# Side-chain changes in a minibinder against a Shimia cyclic phosphodiesterase-like protein

The target was a cyclic phosphodiesterase-like protein from Shimia.

Target sequence: MNTSADLFSLWLLLPPDVSKRLRQHINRLSELADSPRFEPHITIASDLTWEDCLEIEHKASILNCTQEDTLRFDRIAWGERYFQSIYLPVRLPAPIAALREEAFAKRDVQPDFPPHISVAYGAKKSPELGAPIAEIEDEFSGLQTAIGSFALVASSENRPISQWKILRTTSARIHNPD

Starting binder: MRRYPRNWSLYDLLQLFLRERGLYPYPEGSAALESEREAVRAFRQGKRPEEALSPEAYAEFQEFVRRRRR

Predicted starting complex, target first:
Amino acid sequence: MNTSADLFSLWLLLPPDVSKRLRQHINRLSELADSPRFEPHITIASDLTWEDCLEIEHKASILNCTQEDTLRFDRIAWGERYFQSIYLPVRLPAPIAALREEAFAKRDVQPDFPPHISVAYGAKKSPELGAPIAEIEDEFSGLQTAIGSFALVASSENRPISQWKILRTTSARIHNPD
Amino acid sequence: MRRYPRNWSLYDLLQLFLRERGLYPYPEGSAALESEREAVRAFRQGKRPEEALSPEAYAEFQEFVRRRRR
């Protein structure tokens, strides 16, 4: 039985077209690698109380990003931790990287993992993944894309992944330079 | 174990537990029980330990976690 207070997360989502493609790849890897299905995202804050998560969400809502504040995807990486199993490292624009750093400062522990988009959790890794992974690499490695929305999420280490749920989204402010 | 402030999730501990039993990343050899194979599949699908493991295995997992919370 979970006796602790509910914990929450803040995700940065990708633009809808990018998210749709990532979701298709996540779903395919779910079948091939015995990984759960989940919504593609970049974790900005994790395992915070509701109040702390709302504070970070508010700060996200008033960030002044520009169209030059883009996400850049790196090559597929493989890890040994459950939540860092097969993923795309990402380079965050400076305002969002700073927000992420602040959010993780609210936790007991500092993040030991850089920003990324997972495409599989706890994956059963096998040679059959070569072609699917090459396809993801070809489509996303080096891609620059706009930031999407921020999502307040019922997601924590103590929730079954099938019960993770986006509670609401807030668009990032994009300021056009003169 | 102290609440491991070391960024380990319950899923990481379950993965370690299964690995130490030769079940992760996949069951070794033909000796694994069907319930153990089902547990690994459930784990990969994001089920919680109490859902993924048989009652007997879950008790062992709870002891495994307890030993690491010192």

Every structure and binding effect described here was computed rather than measured.

## The binder's N-terminal loop and second helix

Step 1 introduced p.Pro5Ile/p.Arg44Leu, a predicted regression from the starting binder. The binder's Pro5 had made no stable contact, but Arg44, in helix 2, had packed against target Asp34 and Lys124 and hydrogen-bonded to the backbone of target Gly122 and Ala123. The variant could not be placed reliably on the target. Leucine's side chain cannot donate such bonds, a plausible cause, although removing proline may also have loosened the loop.

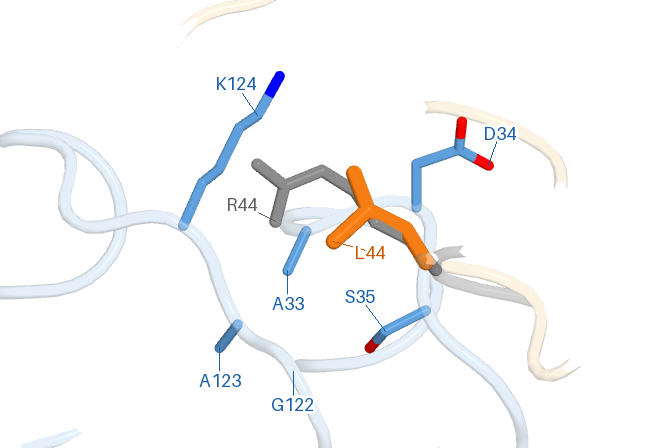
p.Arg44Leu near target Asp34, Gly122, Ala123 and Lys124, with the old side chain gray, the new one orange and target residues blue. Here and below, any dashes link polar atoms that lie close in one sampled model; the text goes by what most predictions agree on, which may be fewer bonds.

In step 2, p.Trp8Tyr/p.Ser9Thr was predicted to make the binder bind better. In its N-terminal loop, Trp8 had only grazed target Arg81 and Glu157, whereas Tyr8 packed against Arg81. Thr9 kept serine's contact with target Glu157 and also reached Phe83. A smaller ring and an added methyl group may have fitted this surface more closely. The pair became the current lead.

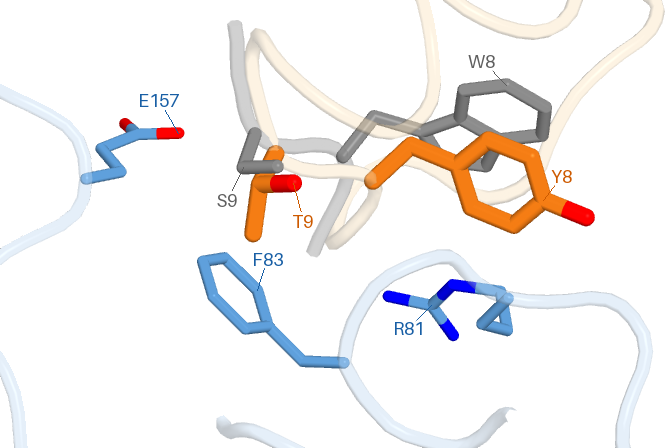
p.Trp8Tyr/p.Ser9Thr beside target Arg81, Phe83 and Glu157.

In step 3, the sequence containing p.Gln45Ser bound with about the same predicted tightness. Gln45, in helix 2, had hydrogen-bonded to target Asp34, which the shorter serine only brushed. Either that bonding was worth little, or new packing by binder Tyr11 and Arg48 compensated. The current lead stayed.

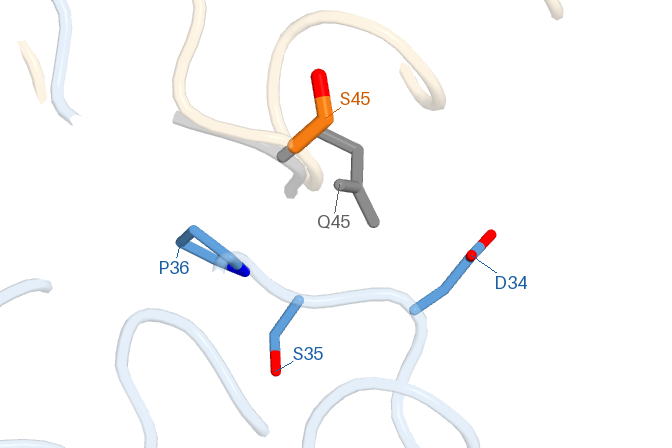
p.Gln45Ser beside target Asp34, Ser35 and Pro36.

For the binder carrying p.Thr9Glu/p.Tyr11Phe in step 4, predicted association was disfavored relative to the current lead. Thr9 had rested on target Phe83 and Glu157, and Tyr11, in helix 1, on target Tyr82 and Phe83. No dependable complex emerged. A new negative charge near target Glu157, the missing tyrosine hydroxyl, or both could have been responsible.

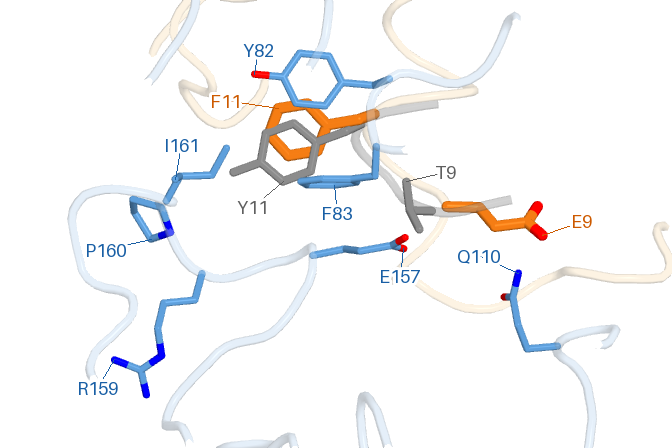
p.Thr9Glu/p.Tyr11Phe with target Tyr82, Phe83, Glu157 and Ile161.

## The loop after helix 2

Step 5 brought p.Arg48Thr/p.Glu51Gln, a large predicted improvement on the current lead. Arg48 had hydrogen-bonded to the backbone of target Asn158 and packed on Asn158 and Pro160, while Thr48 lay against target Arg159 and Pro160. Position 51, previously without a lasting contact, now also met Pro160, and binder Leu10 gained packing on target Glu157. Neutral side chains may have suited the proline's nonpolar ring better than charged ones. Both changes were kept.

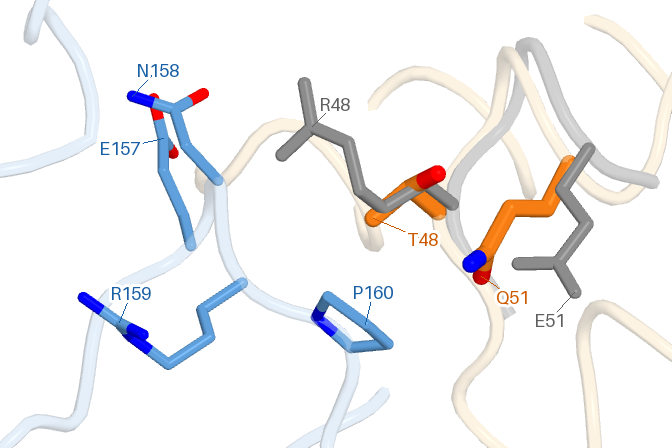
p.Arg48Thr/p.Glu51Gln alongside target Asn158, Arg159 and Pro160.

In step 6, p.Tyr26Asp/p.Gly46Lys was expected to make binding far worse. Tyr26, in the loop between the helices, had bonded to the backbone of target Lys125, and Asp26 found no partner. Lys46 reached target Tyr82, Phe83, Ile161 and Trp164 but lacked glycine's backbone bond to Ile161, and binder Leu10, Thr48 and Gln51 lost packing. The long side chain may have wedged the surfaces apart despite its added contacts. The pair was dropped.

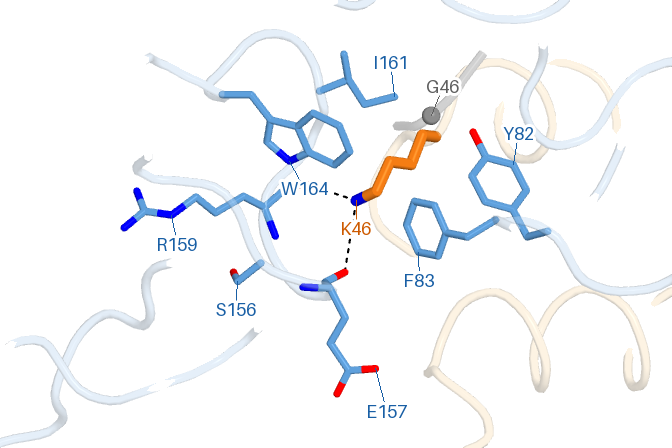
p.Gly46Lys among target Tyr82, Phe83, Ile161 and Trp164.

## Helix 1 and the flanking contacts

In step 7, the sequence containing p.Gln15His bound far more loosely in the prediction. Gln15, in helix 1, had hydrogen-bonded to the backbone of target Glu80, which His15 hardly reached. Binder Arg44 also lost its bonds to target Tyr82, Gly122 and Ala123. In this setting, the less flexible histidine apparently could not reproduce glutamine's geometry, and Gln15 stayed.

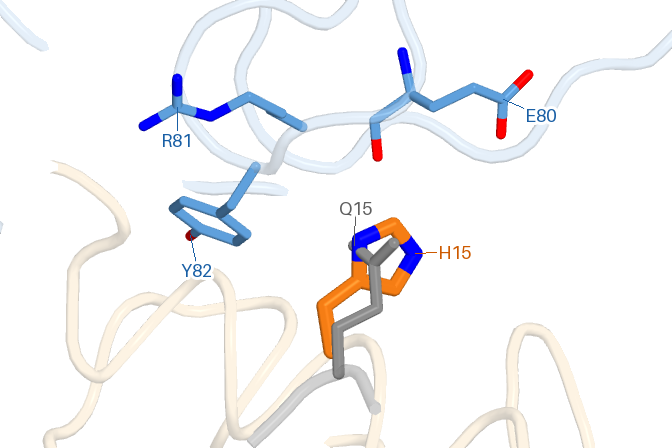
p.Gln15His facing target Glu80, Arg81 and Tyr82.

With p.Gln15Tyr/p.Gly46Ile in step 8, modelled association was strongly disfavored. Tyr15 replaced the bond to target Glu80 with packing on Glu80, Arg81, Tyr82 and Gly122. Ile46 touched target Pro160 but lacked glycine's bonds to Tyr82 and Ile161. The binder shifted, and its Leu10 came away from target Glu157. Bulk at either position may have displaced it, and neither change was kept.

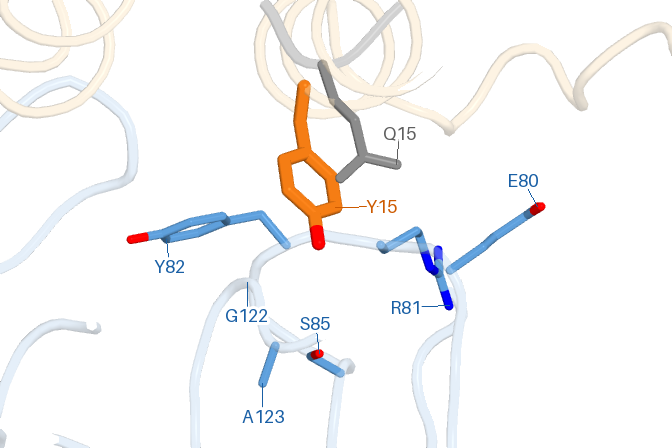
p.Gln15Tyr near target Glu80, Arg81, Tyr82 and Gly122.

Step 9, p.Arg6Trp/p.Gln51Ala, was a computed regression from the current lead. Arg6, in the N-terminal loop, had formed a salt bridge with target Asp108, and Gln51 had packed on target Pro160. Neither replacement held a contact, probably because tryptophan lacked the charge and alanine the reach. The current lead stood.

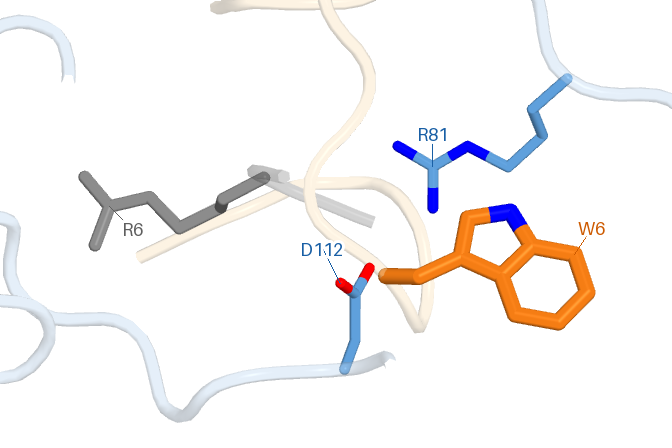
p.Arg6Trp near target Arg81 and Asp112, with the old binder laid onto the new pose.

In step 10, p.Asn7Gln/p.Arg44Ile was predicted to worsen binding. Gln7 preserved asparagine's bonds to target Arg81 and Asp112 and added packing on Val109. Ile44 packed on target Ser35 and Lys124 but gave up arginine's bonds to Gly122 and Ala123. As in step 1, a nonpolar residue at 44 was the likelier culprit, though it was never tested alone. The pair was set aside.

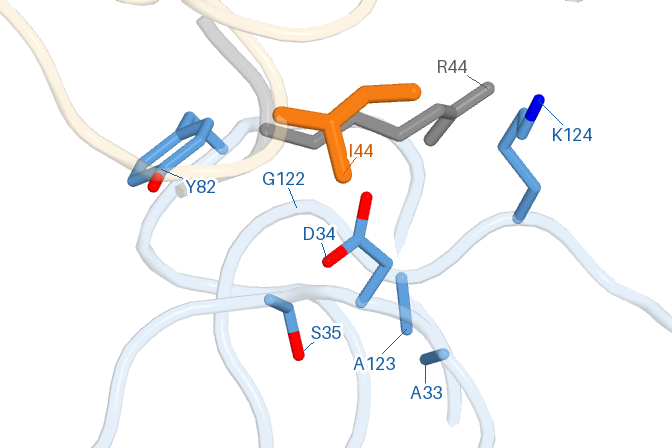
p.Arg44Ile near target Asp34, Ser35, Gly122, Ala123 and Lys124.

## Around target Tyr82

In step 11, the sequence containing p.Phe43Leu bound more tightly in the model. Phe43, in helix 2, had packed on target Tyr82. Leu43 kept that packing and added a hydrogen bond to Tyr82 through its own backbone, while binder Arg44 lost the equivalent bond. The smaller hydrophobic side chain may have let the helix settle more comfortably against the tyrosine. This became the current lead.

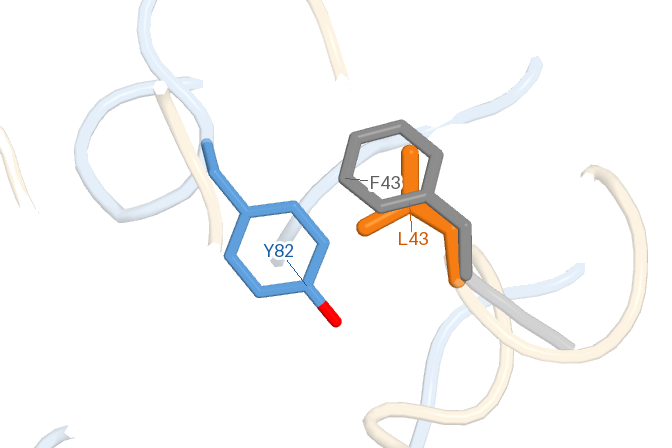
p.Phe43Leu beside target Tyr82.

For the binder carrying p.Leu43Val/p.Arg69Tyr in step 12, predicted association fell far below that of the current lead. Val43 retained the backbone bond to target Tyr82 but no longer packed on it, presumably being too short. Near the binder's C-terminus, Tyr69 lost arginine's salt bridge with target Glu157. Either loss could have mattered, and both changes were discarded.

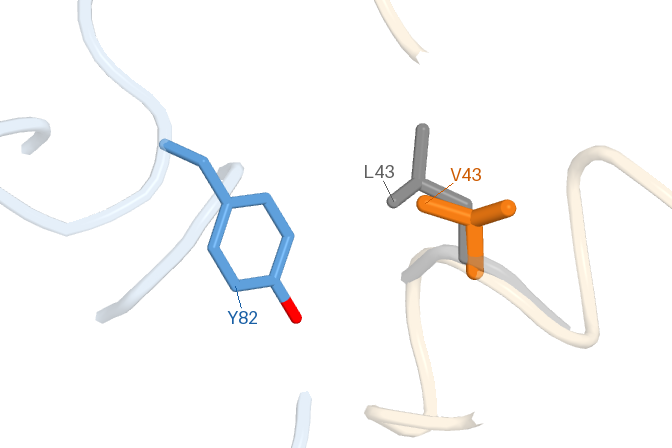
p.Leu43Val beside target Tyr82.

Step 13 applied p.Gln15His to the Leu43 lead and gave a large predicted regression. Gln15 had bonded to target Glu80 and packed on target Tyr82, whereas His15 only skimmed Glu80. Binder Arg44 again lost its bond to target Gly122. Histidine still seemed poorly positioned, so glutamine remained.

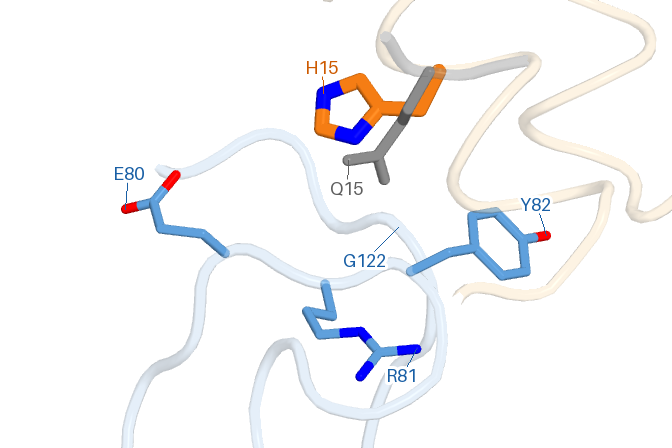
p.Gln15His with target Glu80, Arg81, Tyr82 and Gly122.

In step 14, p.Asp12Ala/p.Gln45Lys was computed to make binding far worse. Asp12, in helix 1, had formed a salt bridge with target Arg81 and a hydrogen bond to the backbone of target Tyr82, while Gln45 had been only marginally in contact. The variant had no trustworthy binding position. Losing the carboxylate was the more plausible cause, although Lys45 may have contributed. The current lead was retained.

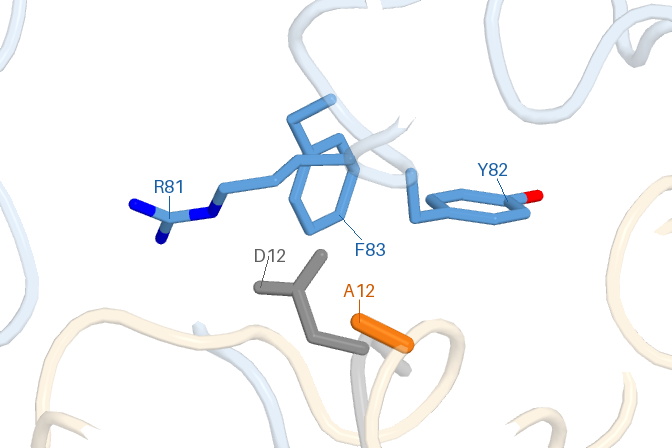
p.Asp12Ala near target Arg81, Tyr82 and Phe83, with the variant laid onto the earlier design's pose.

In step 15, the sequence containing p.Arg6Tyr/p.Gln15Trp was predicted to bind far more loosely. Tyr6 still packed on target Val109 but lost arginine's bond to Arg107 and salt bridge with Asp108. Trp15 lay against target Glu80, Arg81 and Tyr82 without glutamine's hydrogen bond. Aromatic packing seemed a poor substitute for these polar interactions, and the pair was dropped.

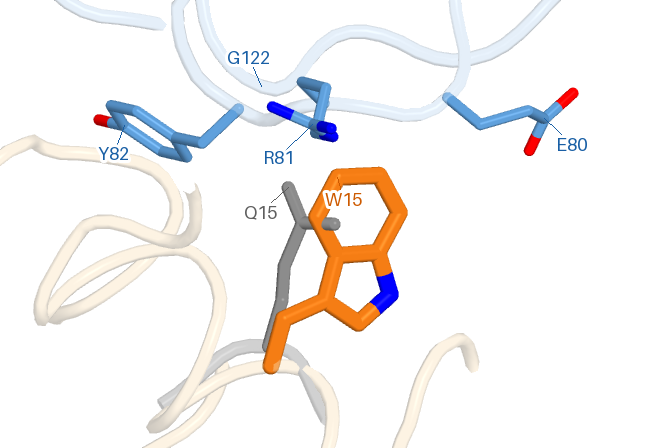
p.Gln15Trp against target Glu80, Arg81 and Tyr82.

## Polar contacts near target Arg81 and Lys124

With p.Asn7Ser/p.Gln15His in step 16, predicted association was favored over the current lead. Asn7 had bonded to target Arg81 through its backbone, and Ser7 did so through its side chain while keeping a bond to target Asp112. His15 now preserved both the bond to target Glu80 and the packing on Tyr82. Binder Asp12 lost its salt bridge with target Arg81 but gained a bond to the backbone of Phe83.

Only Ser7 separated this variant from that of step 13, so the smaller residue may have allowed an arrangement that accommodated histidine. Serine was never tried alone, and the two were carried forward together.

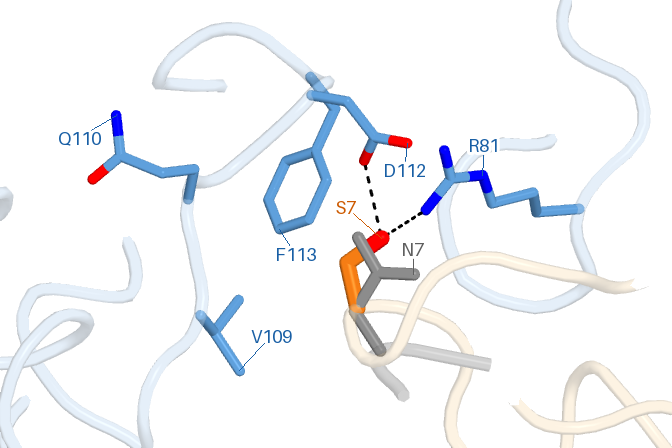
p.Asn7Ser near target Arg81, Val109 and Asp112.

Step 17, p.Asp12Leu/p.Tyr24His, was a large modelled regression. Asp12 had bonded to the backbone of target Tyr82 and Phe83, and Tyr24, in the loop between the helices, to that of target Gly122. No reliable complex was found. Leucine cannot accept hydrogen bonds through its side chain, which echoed step 14, though the shorter His24 may have shared the blame. Neither was kept.

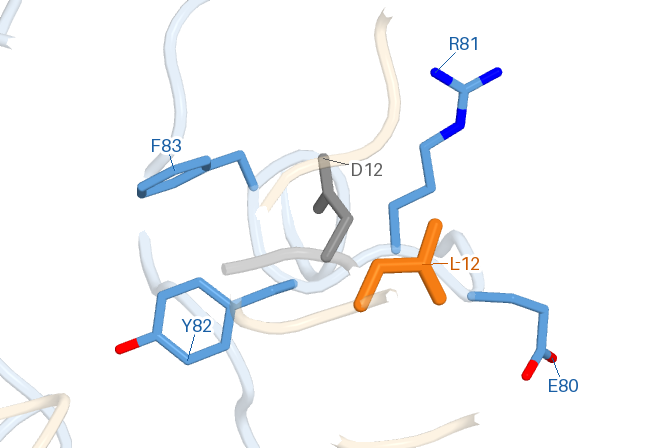
p.Asp12Leu near target Arg81, Tyr82 and Phe83, with the variant laid onto the earlier design's pose.

In step 18, p.Leu16Glu/p.Tyr26Asp was predicted to make the binder bind better. Neither old residue had held a contact in the current lead. Glu16, in helix 1, only grazed target Glu80, but Asp26 packed on target Lys124 and formed a salt bridge with it. That charge pairing was the likelier benefit, although Asp26 had not made it alongside Lys46 in step 6. Both changes were kept.

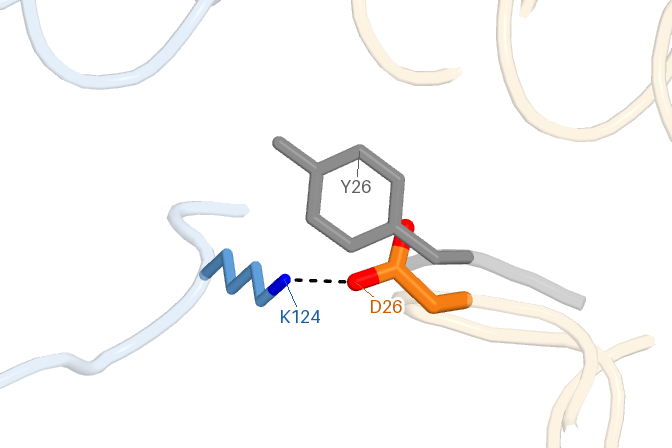
p.Tyr26Asp beside target Lys124.

## The interface as a whole

The step 18 design was the best overall, with a confidently modelled interface and far better predicted binding than the start. It carried p.Asn7Ser/p.Trp8Tyr/p.Ser9Thr/p.Gln15His/p.Leu16Glu/p.Tyr26Asp/p.Phe43Leu/p.Arg48Thr/p.Glu51Gln.

Final binder: MRRYPRSYTLYDLLHEFLRERGLYPDPEGSAALESEREAVRALRQGKTPEQALSPEAYAEFQEFVRRRRR

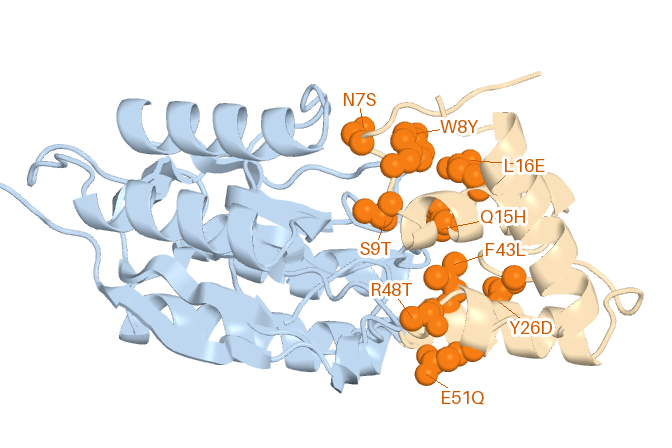
The whole final complex, with the target pale blue, the binder pale orange and side chains that differ from the start as orange spheres.

Against the target loop from Glu80 to Phe83, the predictions favored binder Tyr8, Thr9, Tyr11 and Leu43 for packing, and Asp12 for hydrogen bonds to the backbone. Position 15 did best with a polar side chain that bonded to target Glu80: glutamine, or histidine when paired with Ser7.

Against the target loop from Glu157 to Ile161, they favored binder Leu10, Tyr11, a glycine at 46, and neutral Thr48 and Gln51. At the edges, they favored complementary charges: binder Arg19, Asp26, Arg44 and Arg69 opposite target Glu80, Lys124, Asp34 and Glu157, respectively.

The predictions disfavored variants with nonpolar residues at binder positions 12 or 44, tyrosine or tryptophan at 6 or 15, bulk at 46, glutamate at 9 or valine at 43. Each of these came with a second change, so the individual warnings remained inferences. Overall, the predictions favored modest side chains that preserved hydrogen bonds to the target's backbone over large ones that merely touched more of its surface.